Target, a bacterial lactoylglutathione lyase-like lyase: MPVHHLAIVTRDLPASHTFYTEVMGFTLAKVEVGPYEGGTGWARHVFYDIPGGGMFALWDLHDESVPDFDPSISRALGLPEWTNHVAFDAPTLDDLAMRRDNWLAKGQACLEVDHGWCTSIYLMDPNYILVEYCTSTREFTDVDRAEALEMLFAEAPEQVAPKSIKLHEPAKL

Starting design, a 64-residue minibinder: SNLTKFQKIVKIFELLLEAMNIHPYGEGSEADEAEIERLHEEVEELVEEIGDPDFTVEVIPAGQ

Structure prediction before any mutation:
Amino acid sequence: MPVHHLAIVTRDLPASHTFYTEVMGFTLAKVEVGPYEGGTGWARHVFYDIPGGGMFALWDLHDESVPDFDPSISRALGLPEWTNHVAFDAPTLDDLAMRRDNWLAKGQACLEVDHGWCTSIYLMDPNYILVEYCTSTREFTDVDRAEALEMLFAEAPEQVAPKSIKLHEPAKL
Amino acid sequence: SNLTKFQKIVKIFELLLEAMNIHPYGEGSEADEAEIERLHEEVEELVEEIGDPDFTVEVIPAGQ
Repeated sequence: MPVHHLAIVTRDLPASHTFYTEVMGFTLAKVEVGPYEGGTGWARHVFYDIPGGGMFALWDLHDESVPDFDPSISRALGLPEWTNHVAFDAPTLDDLAMRRDNWLAKGQACLEVDHGWCTSIYLMDPNYILVEYCTSTREFTDVDRAEALEMLFAEAPEQVAPKSIKLHEPAKL
Repeated sequence: SNLTKFQKIVKIFELLLEAMNIHPYGEGSEADEAEIERLHEEVEELVEEIGDPDFTVEVIPAGQ
């Protein structure tokens, strides 16, 4: 597992806990509490095991100096909601379909995109962070990697479109 | 619209993302449902404007 953990901040720990356990299928592994800076505040750091490996974490901040911030990285930066996001691995399209079906069973909609080289399903978490499960549908070659280097520095690169976008609606509960 | 094909596709993704996040599941107001319908209609217009047979957009109702 190449990433040990990724952490985000939450302003609604109960909602985030429910979302990441019941919707995303993560398992609570550890909670620790430490000081917030050198003052009298404190912070709760919550760790979840991700299916397939690695961990996801939430910061729950408690200090007078914490501003009334927007926990959405994209919105706080004035960017479209799709810019800053986290993608979790689904090893196969069958696993991706299972996760989609679980989201729908939990009353969540599911936005699916076939990008051509991978297929993703998207959901917005309680902190307005875009999260996804993604399955690669082909491997990258030396040609892809050479093209990537050229495209990295192109000033007006050619744009691409996905093959499909599907919005799956859940049954009303 | 003055949008390019690719800008329209990003807009479609944004509109669908907005629609899926409007109402709490099990409780939608008439205003919420009307807004979801308006967003879906805007998506349909954009798809028609693009007119690319290799690019598809679907809204799949429950039980599909």

The site has two main parts. The binder's first helix lies on a largely hydrophobic patch that includes target Trp82, Leu111 and Met124, while its strand pairs with the target strand from Lys163 to Glu169. All structures, gains, losses and neutral effects here are computed, not measured.

## Trial 1: A62L

Does the A62L variant bind less well than the running best, currently the starting design?

Prediction: Yes, less well. Binder Ala62, in the loop after the strand, touches target Ala171 and forms a backbone hydrogen bond with Glu169. Leucine keeps both and also reaches target Leu104 and Pro170, so the contacts do not explain the loss.

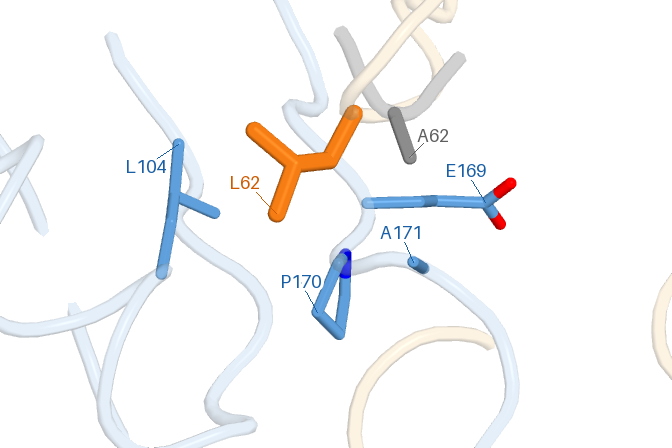
A62L, with the old side chain in gray, the new in orange, and target Leu104, Glu169, Pro170 and Ala171 in blue. In every panel, a dashed line is a polar contact in that particular model; the discussion ignores those that don't recur across predictions.

## Trial 2: F55Y

How does F55Y affect the thermodynamic favourability of binding?

Prediction: It goes down sharply. Binder Phe55, in the loop before the strand, rests against target Pro162 and Ile165. Tyrosine touches Ala161 and Pro162 instead, suggesting that accommodating its hydroxyl pulls the ring off Ile165.

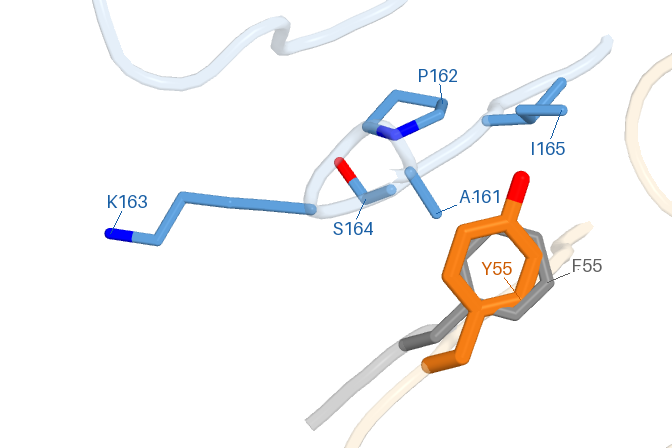
F55Y beside target Ala161 through Ile165.

## Trial 3: F55W

Does the F55W variant bind more tightly or more loosely than the running best?

Prediction: Much more loosely. Tryptophan retains target Ile165 but trades packing against Pro162 for a hydrogen bond to its backbone. Binder Thr56 also loses its backbone bond to target Lys163, so the larger ring may disturb the strand pairing.

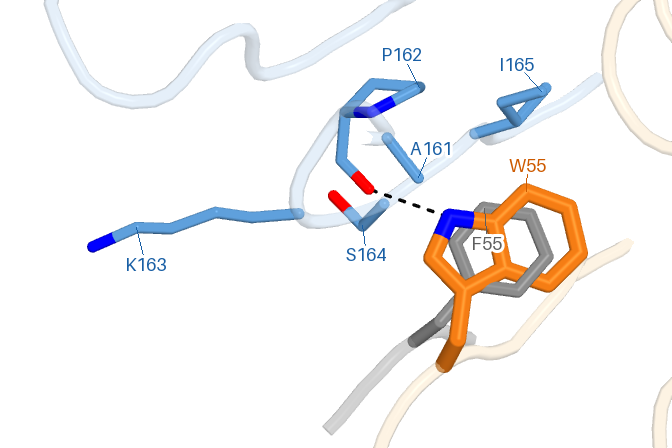
F55W near target Pro162, Lys163 and Ile165.

## Trial 4: F55H

Does F55H improve binding, or is it a liability?

Prediction: It is a serious liability. Histidine touches target Ala161 and hydrogen-bonds to the Pro162 backbone, giving up phenylalanine's packing. None of the three replacements lies against both Pro162 and Ile165, which may be what this position needs.

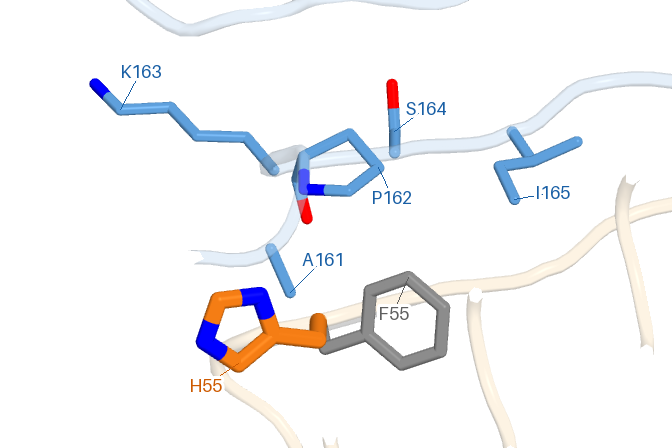
F55H with target Ala161, Pro162 and Ile165.

## Trial 5: H40K

What is the expected effect of H40K on binding?

Prediction: It is expected to enhance binding. His40, in the binder's second helix, only grazes target Leu167 and Glu169. The longer, positively charged lysine forms a salt bridge with Glu169, the likely source of the gain. H40K is carried forward into the running best.

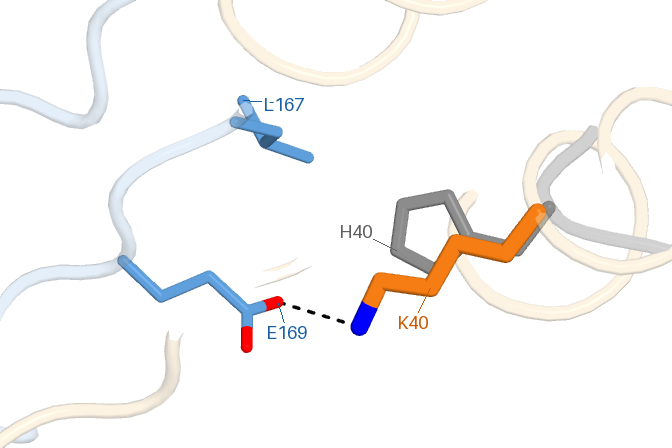
H40K opposite target Leu167 and Glu169.

## Trial 6: M20F

Does the M20F variant bind less well than the running best?

Prediction: Yes, far less well. Met20, in the binder's first helix, nestles among target Ala109, Cys110, Leu111 and Leu123. Phenylalanine exchanges Cys110 for Leu167, a small change for so large a loss. A rigid ring may fit here less comfortably than a flexible chain.

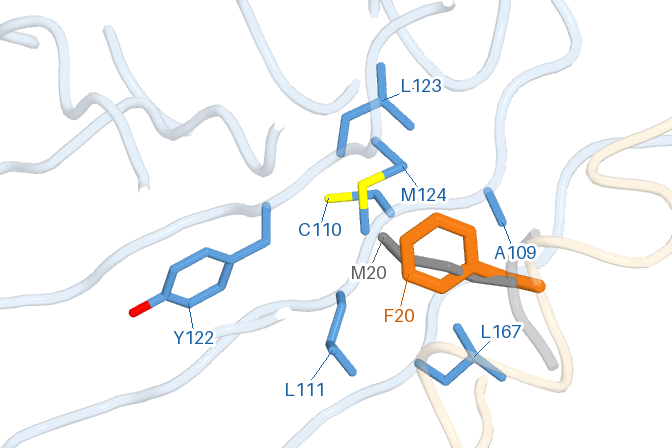
M20F among target Ala109, Cys110, Leu111, Leu123 and Leu167.

## Trial 7: Y25H

How is the favourability of binding affected by Y25H?

Prediction: It is essentially unaffected. In the running best, Tyr25 of the first helix touches target Ala109, Glu169 and Pro170 and hydrogen-bonds to Glu169. Histidine instead makes a backbone hydrogen bond with target Gly107, so the tyrosine's contacts appear replaceable. Tyr25 stays.

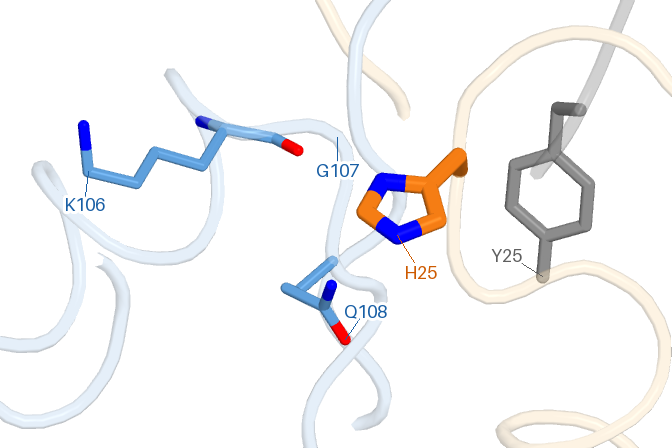
Y25H near target Lys106, Gly107 and Gln108, with the old binder overlaid on the new pose.

## Trial 8: K40M

Does K40M make binding tighter or looser than in the running best?

Prediction: Looser. Methionine contacts target Leu167 but cannot keep the salt bridge to Glu169. With both histidine and methionine trailing lysine, charge seems to matter more here than length alone.

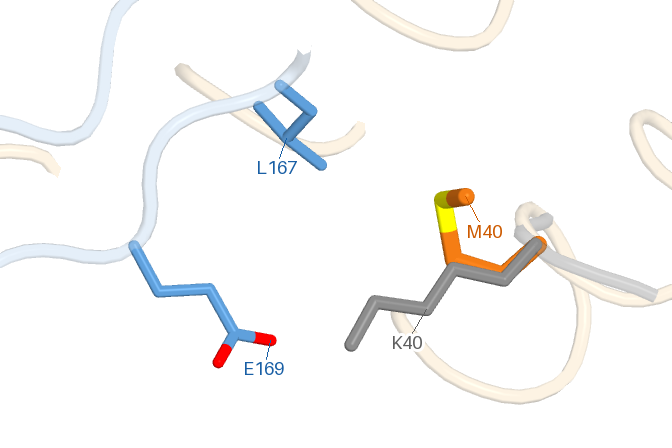
K40M beside target Leu167 and Glu169.

## Trial 9: F6Y

Is F6Y an improvement or a liability?

Prediction: Neither; it is about neutral. Early in the binder's first helix, either ring lies along target Gln159, Val160 and Ala161. This loop apparently has room for a hydroxyl without rewarding it, and Phe6 is retained.

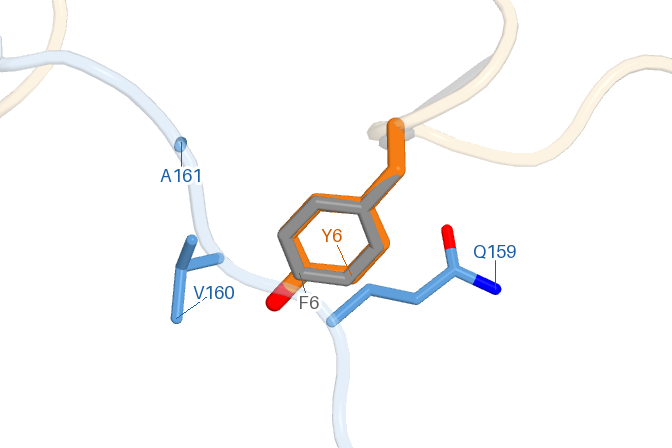
F6Y alongside target Gln159, Val160 and Ala161.

## Trial 10: L16S

What effect on binding is expected from L16S?

Prediction: It is expected to diminish binding greatly. Leu16, in the binder's first helix, bridges target Leu111 and Leu167, linking the two parts of the site. Small, polar serine reaches only Leu111, probably leaving a hydrophobic space poorly filled.

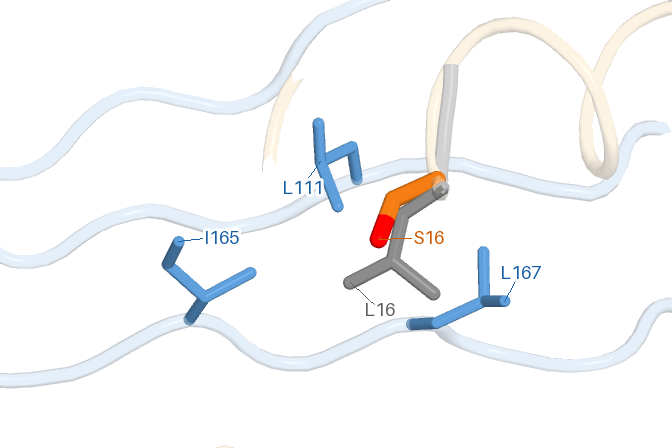
L16S with target Leu111, Ile165 and Leu167.

## Trial 11: V43A

Does the V43A variant bind less well than the running best?

Prediction: No, about as well. Neither valine nor alanine at this position in the binder's second helix makes lasting contact with the target, which plausibly explains the tolerance. Val43 remains.

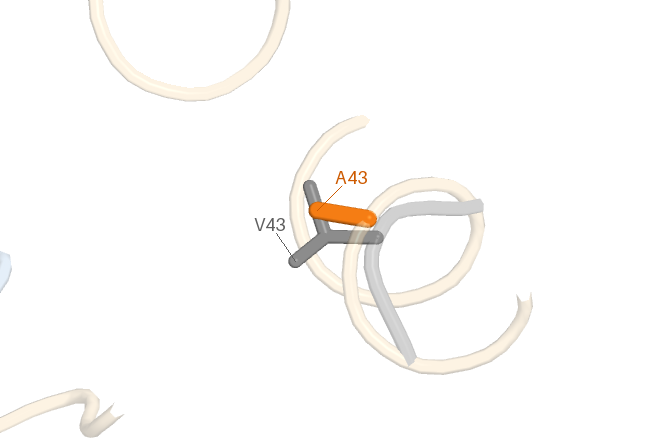
V43A, with no target residue near enough to be drawn.

## Trial 12: F55W

With Lys40 now in the binder, how does F55W affect the favourability of binding?

Prediction: It goes down. Tryptophan again swaps packing against target Pro162 for a hydrogen bond to its backbone, and binder Thr56 again loses its bond to target Lys163. The repetition supports a local problem of fit.

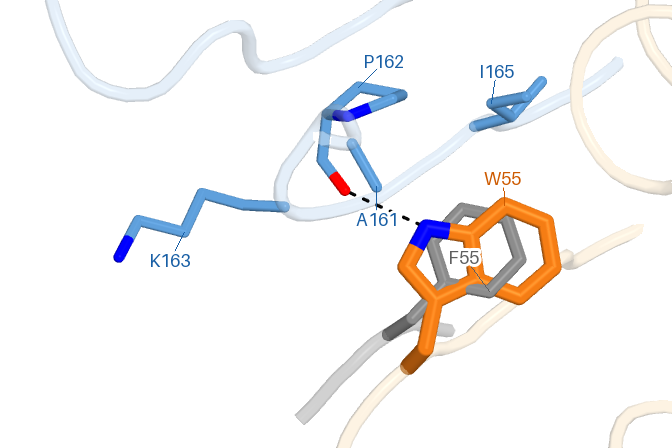
F55W beside target Ala161, Pro162, Lys163 and Ile165.

## Trial 13: V59K

Does the V59K variant hold the target more tightly or more loosely than the running best does?

Prediction: Far more loosely. Val59, on the binder's strand, sits against target Leu167 and Glu169. Lysine merely brushes Leu167 and forms no salt bridge with Glu169, while binder Leu16 loses Leu167 too. A compact, β-branched side chain probably suits both the strand and this hydrophobic cluster better.

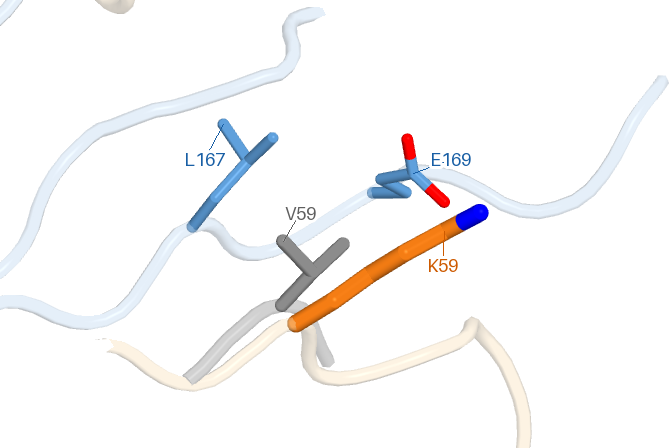
V59K near target Leu167 and Glu169.

## Trial 14: E58K

Does E58K help binding or hinder it?

Prediction: Neither; it is roughly neutral. Binder Glu58 pairs through its backbone with target Ile165 and Leu167 and touches Lys166. Lysine loses the Lys166 contact but keeps the pairing, suggesting that the backbone matters more here than the charge. Glu58 is kept.

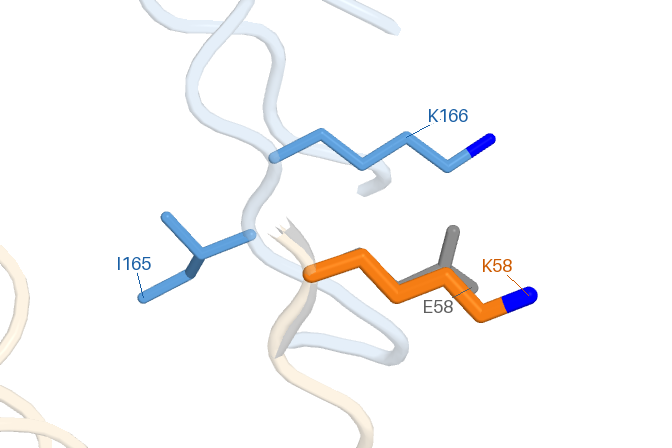
E58K next to target Ile165 and Lys166.

## Trial 15: P24N

What is P24N expected to do to binding?

Prediction: It is expected to enhance binding. Pro24, late in the binder's first helix, scarcely reaches target Gly107. Asparagine settles against target Gln108 and Ala109 and hydrogen-bonds to the Ala109 backbone. That bond may explain the gain, although removing proline's backbone constraint could also help, since contacts shift along the helix. P24N joins H40K in the running best.

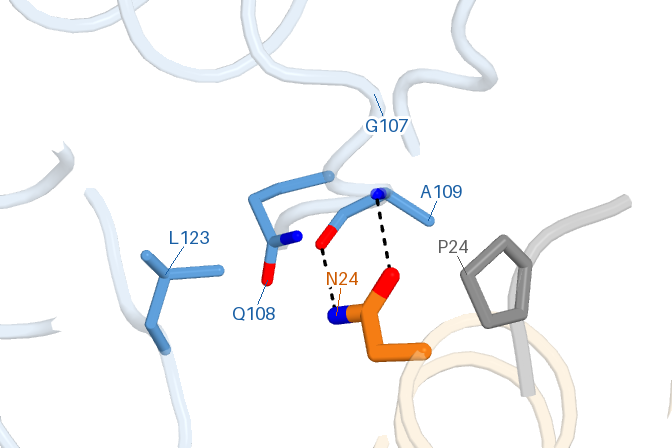
P24N near target Gly107, Gln108, Ala109 and Leu123, with the old binder overlaid on the new pose.

## Trial 16: L17F

Does the L17F variant bind less well than the running best?

Prediction: No, about equally well. Leu17, in the binder's first helix, touches target Glu81 and Leu111, and phenylalanine adds Met124 and Leu130. Binder Phe13, Leu16 and Met20 meanwhile lose target Tyr122, Leu111 and Met124, respectively, so gains and losses may cancel. The substitution is not carried forward.

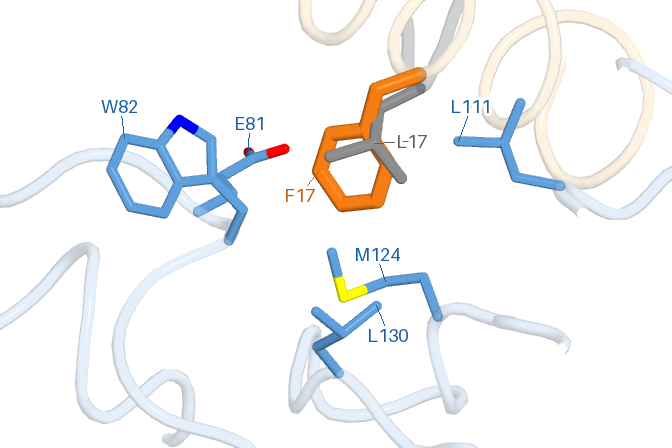
L17F among target Glu81, Trp82, Leu111, Met124 and Leu130.

## What the target wants

The overall best carries H40K and P24N and is predicted to bind far better than the starting design, with a confidently modelled interface.

Final design: SNLTKFQKIVKIFELLLEAMNIHNYGEGSEADEAEIERLKEEVEELVEEIGDPDFTVEVIPAGQ

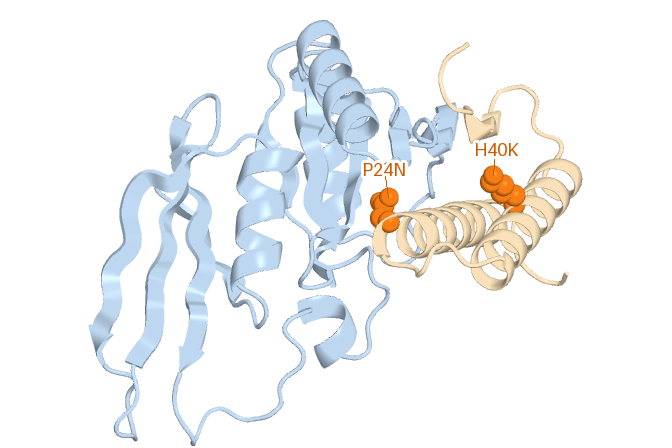
The final complex, with the target in pale blue, the binder in pale orange and the H40K and P24N side chains as orange spheres.

The predictions favour a closely fitted hydrophobic core in the binder: leucine at 16 spanning target Leu111 and Leu167, flexible methionine at 20, phenylalanine at 55 against target Pro162 and Ile165, and compact valine at 59. Binder residues 56, 58, 60 and 62 supply backbone pairing with the target strand. Binder Val10, Phe13 and Glu14 meet target Trp82, though no trial tests them.

Around this core, the predictions favour polar side chains with a specific partner: lysine at 40 for target Glu169, and asparagine at 24 for the backbone of target Ala109. Binder positions 6, 17, 25, 43 and 58 each tolerate the substitution tried. The changes to avoid, as modelled, are other rings at 55, phenylalanine at 20, leucine at 62, loss of the charge at 40, and polar replacements such as serine at 16 or lysine at 59.